A tryptophan, set next to a proline in a helix, was the landmark of the site on this target, a bacterial ASCH domain-containing protein. The binder was a three-helix miniprotein of 73 residues.

Target sequence: MPMYRALSLKQPWANLIRDGHKTIETRTWATPYRGELLLCASKIPAISPFGCAVCLVELIDCQPMRTRDWAKACIAPYAPAFGWHLGNVRPVPPIPVVGTLKIFSVELPDLLILEESQVNQYQKPLVDIKQSHRR

Starting binder sequence: MTLLEKIEEYAELAAKLNEDEFEEFAEAAIEYRKEAEEYYKDIGDLSPSEKSEKFEIHEFEANIYFLKKILNR

Computed backbone of the complex, before any changes:
């Protein structure tokens, strides 16, 4: 079974990343890691889905938060903060994952990538966000 | 109102600020978060999930209030 580098975060922010509304994750610490990252929803708060895998992403860059980054992070500002820039979002089935602090490793079966219609079974999409631009 | 609905309202309002207004808002938001974290640290009769969700809802409610004050000037 493959090993995944993983990061745990609270709902509803895990779903916001999965659905493309949140493209920056925030932490008080930075990482030199770049590459594939399995995002998992912590058990607390118990907002579905929780205690499980949510999506695969690519960690593209990590730098201190700038003022314009906060809207993409869908969270109120705090300090100190580093922005983890994410791309290539691929939803996965809610396979149970017990997370730990920081980036951790987890062994899981090969993950299937869900189609958009399959994702709706777990959570309603957010409010319709303004039309995105490819730039 | 759910936490998700509060985040949606927050995001809509925050997007209306210019950069200087956002910096003013961010200072208020950061200060509120420090005070709220101290308050919720001492509440012992809620489950961890209830405490976490209530903390977040109250934080977004306060932030929405700050945003509306800035936008209404």
């Amino acid at each position: 079974m493959p090993m995944y580098r993983a990061l745990s975060l609270k709902q509803p922010w895990a779903n916001l990343i999965r659905d493309g509304h949140k493209t920056i994750e925030t932490r008080t610490w930075a990482t030199p890691y770049r590459g594939e990252l399995l995002l998992c929803a912590s058990k607390i708060p118990a907002i579905s889905p929780f205690g499980c895998a949510v999506c695969l992403v690519e960690l593209i860059d990590c730098q201190p938060m700038r003022t314009r980054d906060w809207a993409k992070a869908c969270i109120a500002p705090y300090a100190p903060a580093f922005g983890w820039h994410l791309g290539n979002v691929r939803p996965v089935p809610p396979i149970p994952v017990v997370g730990t602090l920081k980036i951790f490793s987890v062994e899981l079966p090969d993950l299937l990538i869900l189609e958009e219609s399959q994702v709706n079974q777990y959570q309603k999409p957010l409010v319709d966000i303004k039309q995105s631009h490819r730039r | 109102m759910t936490l998700l609905e509060k985040i949606e309202e927050y995001a809509e309002l925050a997007a209306k600020l210019n950069e200087d207004e956002f910096e003013e808002f961010a200072e208020a938001a950061i200060e509120y978060r420090k005070e709220a974290e101290e308050y919720y640290k001492d509440i012992g009769d809620l489950s961890p999930s209830e405490k976490s969700e209530k903390f977040e809802i109250h934080e977004f409610e306060a932030n929405i209030y700050f945003l509306k004050k800035i936008l209404n000037r």

Every structure and every effect on binding described here was computed, not measured.

At the start, binder helix 1 lay against that pair, target P12 and W13, and reached the target loop running from C74 to Y78. Helix 2 covered the far end of the loop along with target T67 and W70, while helix 3 touched target W13, I44 and I75. Each candidate was made from the best design so far, its parent, and compared with it.

## Candidate 1: F22M

After F22M, the predicted affinity for the target was about the same. On binder helix 2, F22 had rested against target T67, W70 and P77; methionine kept T67 and W70 but let go of P77. A flexible hydrophobic chain could apparently stand in for the ring, but with no clear gain the parent was kept.

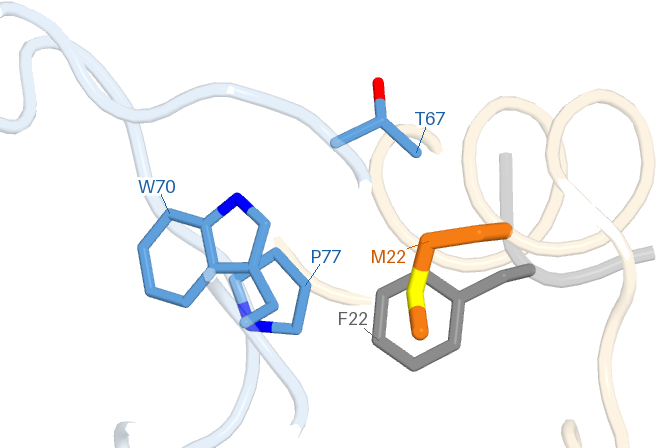
Binder F22M beside target T67, W70 and P77, with the old side chain gray, the new one orange and target residues blue. Only one of the repeated predictions is pictured each time, with dashes for its possible hydrogen bonds; the discussion ignores those that don't recur across predictions.

## Candidate 2: F60W

Once F60W was introduced, the modelled interaction weakened. F60, on binder helix 3, had lain against target W13 and I75, and the tryptophan variant could not be placed reliably. The larger indole may have been too much for that space, and it was not kept.

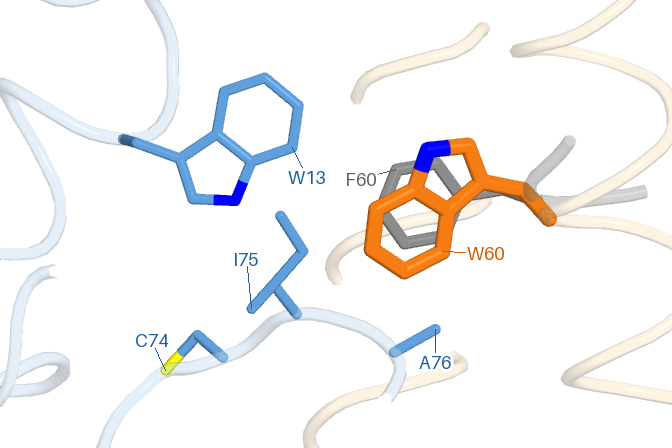
Binder F60W with target W13, C74, I75 and A76.

## Candidate 3: P48F and N63F

The variant with P48F and N63F was expected to bind more weakly than the parent. On binder helix 3, P48 had leaned on target I44, while N63 only grazed target A76. With no dependable model of the new complex, neither phenylalanine could be singled out, and both were dropped.

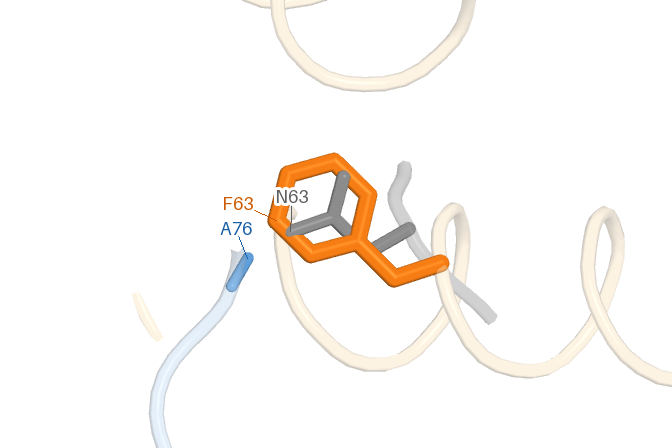
Binder N63F next to target A76.

## Candidate 4: E8D and F22T

When introduced together, E8D and F22T impaired predicted binding. E8, on binder helix 1, had scarcely reached target V127, whereas F22 covered target T67, W70 and P77. A short, polar threonine might cover that patch less well than phenylalanine or methionine, but the pose was uncertain and E8D may have contributed. The parent stayed.

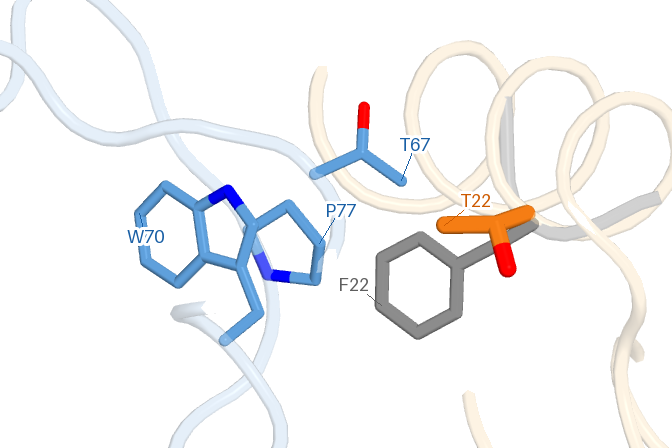
Binder F22T, laid onto the parent's pose, with target T67, W70 and P77.

## Candidate 5: E56Q

After E56Q, the computed affinity was lower. E56, on binder helix 3, had sat against target W13. Glutamine has nearly the same shape without the negative charge, which suggested that the charge mattered. The W13 contact alone did not explain the loss, and the variant gave no trustworthy pose. Glutamate was retained.

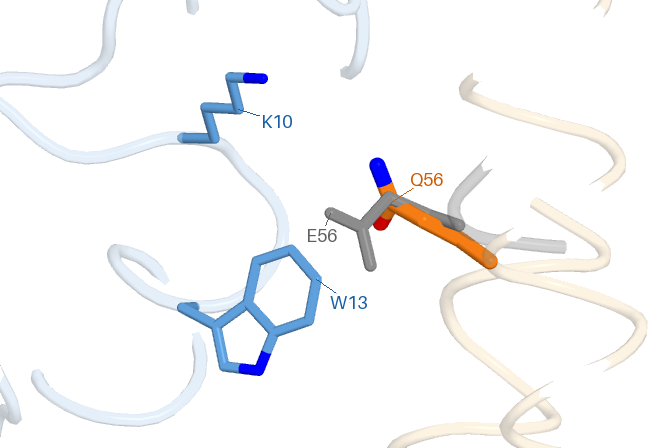
Binder E56Q with target K10 and W13.

## Candidate 6: R33M and E59I

With R33M and E59I in place, the predicted interaction persisted largely unaltered, although the binder's placement became uncertain. R33, on binder helix 2, had lain against target Y78, and E59, on helix 3, just brushed target A76. Methionine may have imitated the aliphatic stem of arginine, or the two mutations may have offset each other. Neither was carried forward.

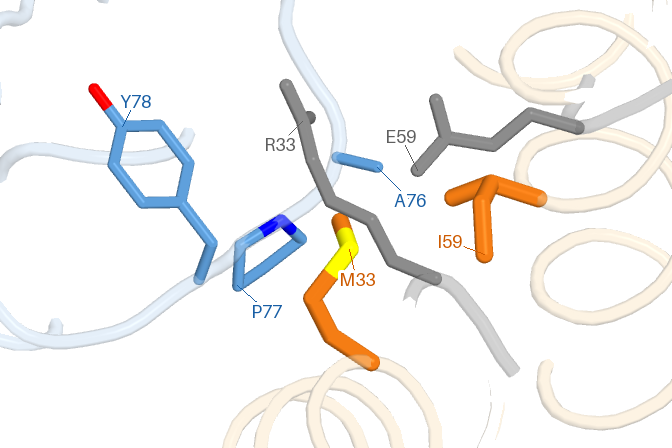
Binder R33M and E59I with target A76, P77 and Y78.

## Candidate 7: E19L and A26H

The variant carrying E19L and A26H was expected to hold the target less tightly than the parent. On binder helix 2, E19 had made only glancing contact with target T67, while the methyl of A26 sat against target P77. An imidazole could plausibly crowd that proline, though no reliable pose confirmed it and E19L came along too. Both were discarded.

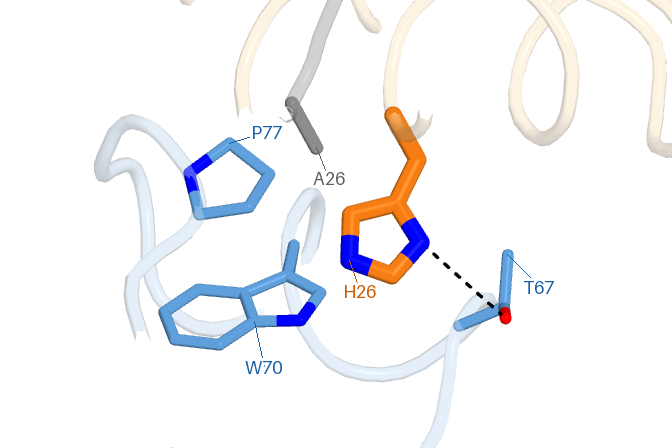
Binder A26H with target T67, W70 and P77.

## Candidate 8: R33F

On its own, R33F impaired modelled binding. Binder R33 had rested on target Y78, and the phenylalanine variant gave no clear arrangement in which to look for ring stacking. Taken with the methionine result, this hinted that a long, flexible chain suited the spot better than a rigid ring. Arginine stayed.

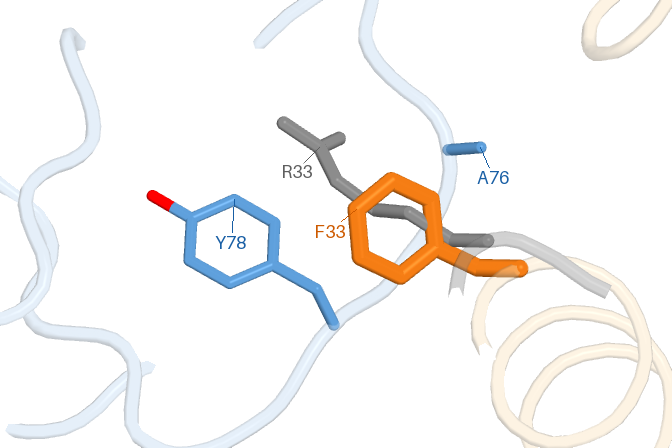
Binder R33F with target A76 and Y78.

## Candidate 9: Y10V and I30T

After Y10V and I30T, the predicted affinity fell. Y10, on binder helix 1, had packed against target I75 and A76 and hydrogen-bonded to the I75 backbone; I30, on helix 2, had touched target P77 and Y78. Valine has no hydroxyl and threonine offers less nonpolar surface than isoleucine, so either could have loosened the hold on this loop. The new contacts were unresolved, and the parent was kept.

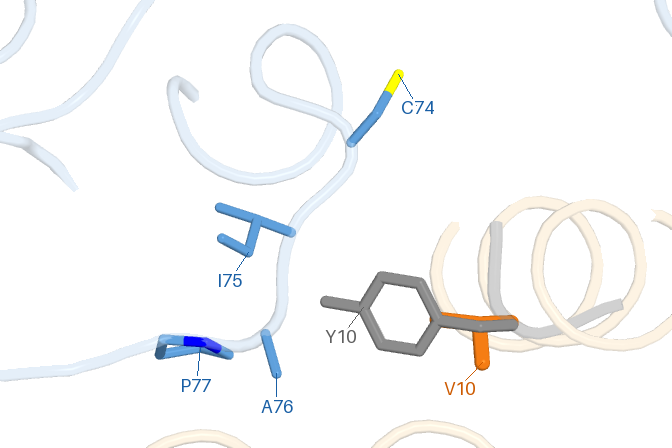
Binder Y10V, superimposed on the parent's pose, with target C74, I75, A76 and P77.

## Candidate 10: L3R and Y10F

Once L3R and Y10F were introduced, the computed interaction weakened. On binder helix 1, L3 had given target P12 a hydrophobic partner, and Y10 had bonded to the backbone of target I75. Either the added charge or the missing hydroxyl might have been responsible, and the model was too uncertain to separate them. Neither was kept.

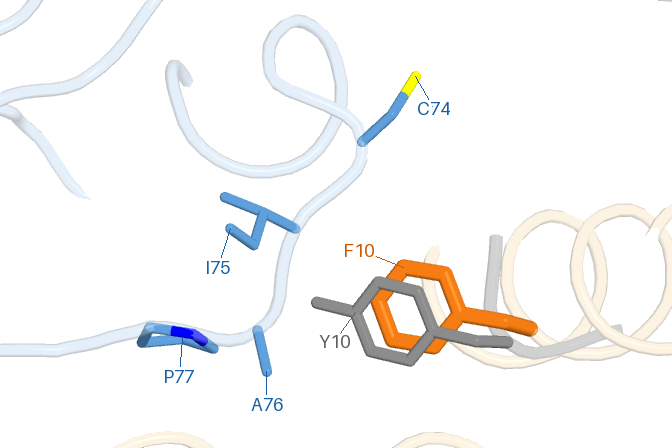
Binder Y10F, laid onto the parent's pose, with target C74, I75, A76 and P77.

## Candidate 11: I7V and F60N

The variant with I7V and F60N was expected to bind more tightly than the parent. On binder helix 1, V7 kept isoleucine's contacts with target P12 and W13. On helix 3, N60 gave up the ring's contacts with target W13 and I75 and made no lasting ones of its own. The binder shifted, and its F25 gained a contact with target A76.

Removing bulk near target W13 may have let the helices settle more comfortably, though neither mutation was tested alone. This candidate became the parent.

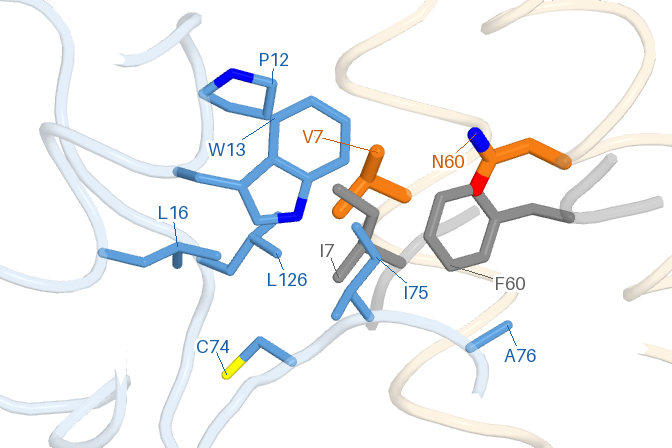
Binder I7V and F60N with target residues including P12, W13, I75 and A76.

## Candidate 12: E12V and E21K

When introduced into the new parent, E12V and E21K severely impaired predicted binding. Neither binder glutamate, E12 on helix 1 or E21 on helix 2, had touched the target consistently, and the variant had no reliable pose, so contacts offered no explanation. The change in net charge or in helix stability may have mattered. Both glutamates stayed.

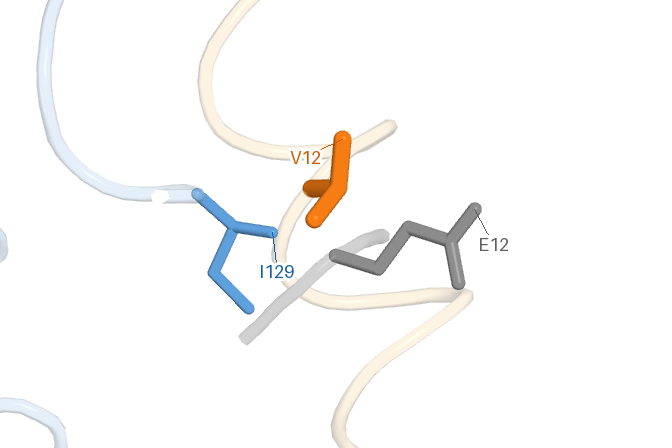
Binder E12V, superimposed on the parent's pose, with target I129.

## Candidate 13: A26V

After A26V, the modelled affinity was far lower. Binder A26 had sat directly against target P77, and with valine there the complex could no longer be placed with confidence. As with the earlier histidine, the simplest reading was that helix 2 approached the proline too closely to accept a larger side chain. Alanine was retained.

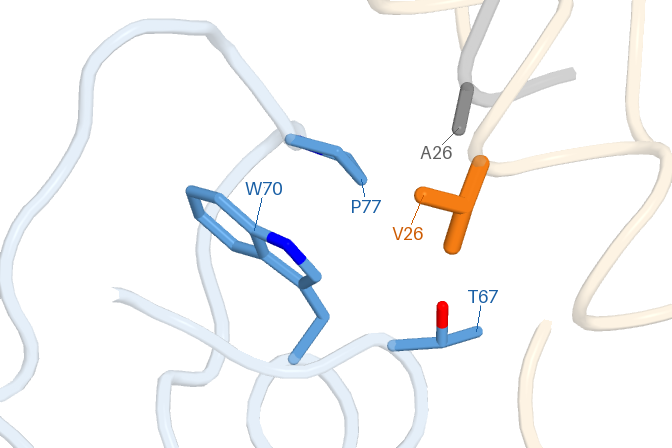
Binder A26V with target T67, W70 and P77.

## Candidate 14: L4E

Once L4E was introduced, the predicted interaction strengthened. Near the start of binder helix 1, L4 had touched target P12 and L126. Glutamate kept both and also reached target I47, while binder F25 lost its contact with target A76. Its methylenes could presumably do the packing while the carboxylate stayed solvated at the rim; no salt bridge appeared to account for the gain. The mutation was carried forward.

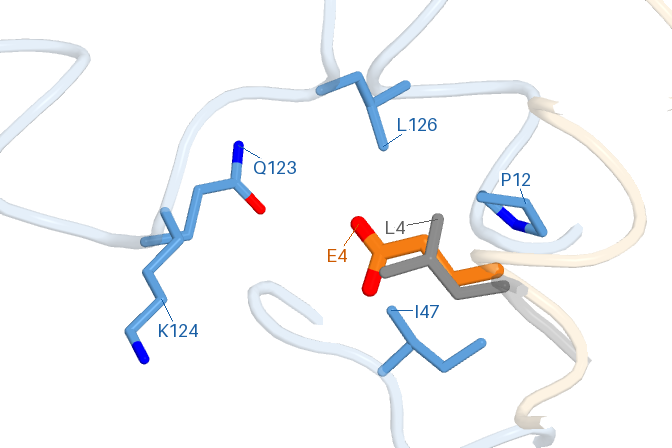
Binder L4E with target P12, I47, Q123, K124 and L126.

## Candidate 15: Y10F

The Y10F variant was expected to bind far more weakly than the parent. By now binder Y10 lay against target C74, I75 and A76 and hydrogen-bonded to the backbone of both I75 and A76. Phenylalanine lacks only the hydroxyl, so although the variant's pose was unsettled, the result pointed to those bonds as an anchor. Loops often leave backbone groups free for just such a partner. Tyrosine stayed.

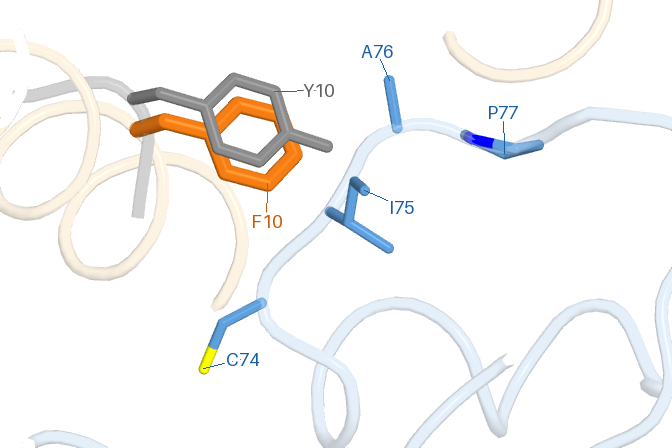
Binder Y10F with target C74, I75, A76 and P77.

## Candidate 16: F22M and S49D

Introduced together, F22M and S49D greatly improved computed binding. Binder M22 kept the contacts with target T67, W70 and P77 and added A71. On helix 3, D49 touched target I44 as serine had in the parent, and binder F25 regained target A76.

Methionine may have moulded itself to the target helix better than a flat ring could. Yet F22M alone had been neutral in the starting design, so the gain could have come from the aspartate, from the altered background or from the combination. This candidate became the parent.

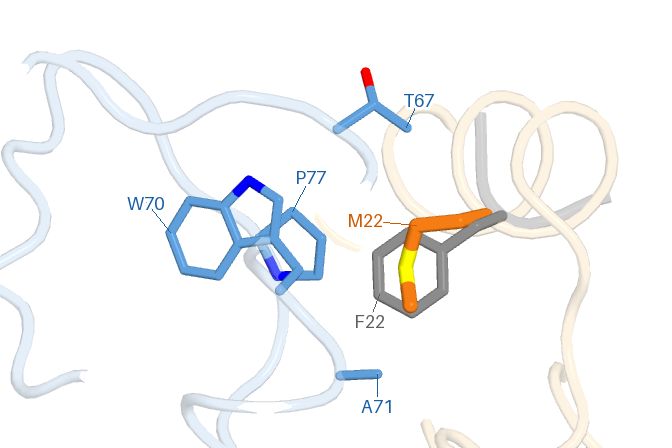
Binder F22M with target T67, W70, A71 and P77.

## Candidate 17: S52D

After S52D, the predicted affinity was essentially unchanged. On binder helix 3, the hydrogen bond from S52 to target K10 became a salt bridge. Elsewhere, binder E56 picked up target W13 while binder M22 lost target P77. A surface salt bridge often does little more than repay the cost of desolvating its charges, which may have been the case here. The parent was kept.

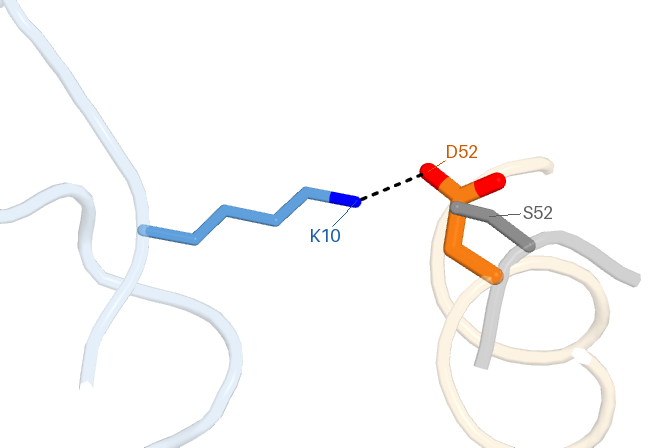
Binder S52D beside target K10.

## Candidate 18: A26V and N60F

With A26V and N60F in place, the modelled interaction weakened. Binder V26 touched target W70 as well as P77, and the restored F60 again met target W13 and I75. Binder A29 and I30 gained contacts with target P77, and I30 with target A79 too.

Against that, binder Y10 lost its hydrogen bond to the target A76 backbone, binder E19 left target T67, and binder M22 left target W70. The added bulk seemed to buy new packing at the expense of more valuable contacts, and neither mutation was kept.

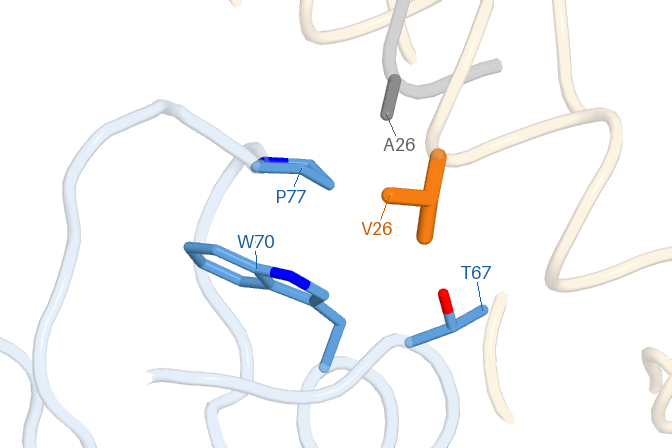
Binder A26V with target T67, W70 and P77.

## Candidate 19: V7I and A14T

The variant with V7I and A14T was expected to bind much less tightly than the parent. On binder helix 1, V7 had nestled against target P12 and W13, and A14 had only skimmed target A71. Both mutations added volume and might have pushed the helix outward, but there was no dependable pose and no way to apportion the loss. The parent stood.

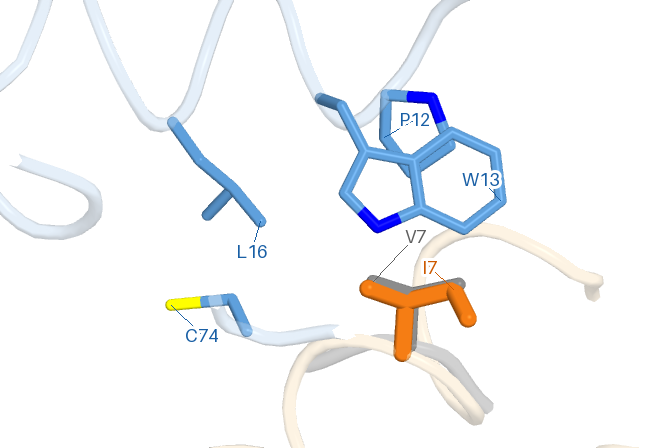
Binder V7I with target P12, W13, L16 and C74.

## The resulting design

The best design overall was candidate 16, which carried L4E, I7V, F22M, S49D and F60N. Its interface was modelled with confidence, and it was predicted to bind far better than the starting design.

Final binder sequence: MTLEEKVEEYAELAAKLNEDEMEEFAEAAIEYRKEAEEYYKDIGDLSPDEKSEKFEIHENEANIYFLKKILNR

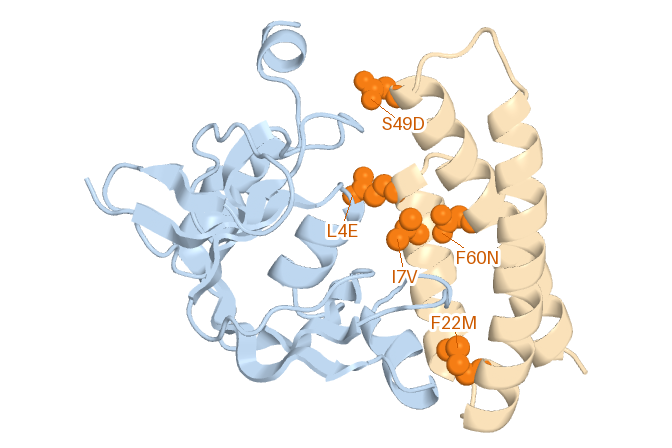
The whole final complex, with the target pale blue, the binder pale orange and the side chains that differ from the start as orange spheres.

## What the target wanted

The predictions favored a binder that fitted closely around the target loop from C74 to Y78. The clearest needs were a tyrosine at binder position 10, to hydrogen-bond to the backbone of target I75 and A76, and a small alanine at 26, against target P77. Binder F25, I30 and a long, flexible R33 covered the loop from A76 to Y78, while a sizeable hydrophobic residue at 22, finally methionine, spread over target T67, W70, A71 and P77.

Around target P12 and W13, the predictions favored a lighter touch: binder L3, a glutamate at 4, and valine at 7 together with asparagine at 60. On helix 3, the best design placed D49 against target I44, and either serine or aspartate at 52 served target K10.

The models argued against removing the hydroxyl of binder Y10, enlarging A26, or placing tryptophan at 60 or phenylalanine at 33. They also disfavored neutralizing binder E56 or replacing E12 and E21 together, even though that pair made no steady contact. Extra contacts were no guarantee of better predicted binding when the hold on the loop backbone loosened.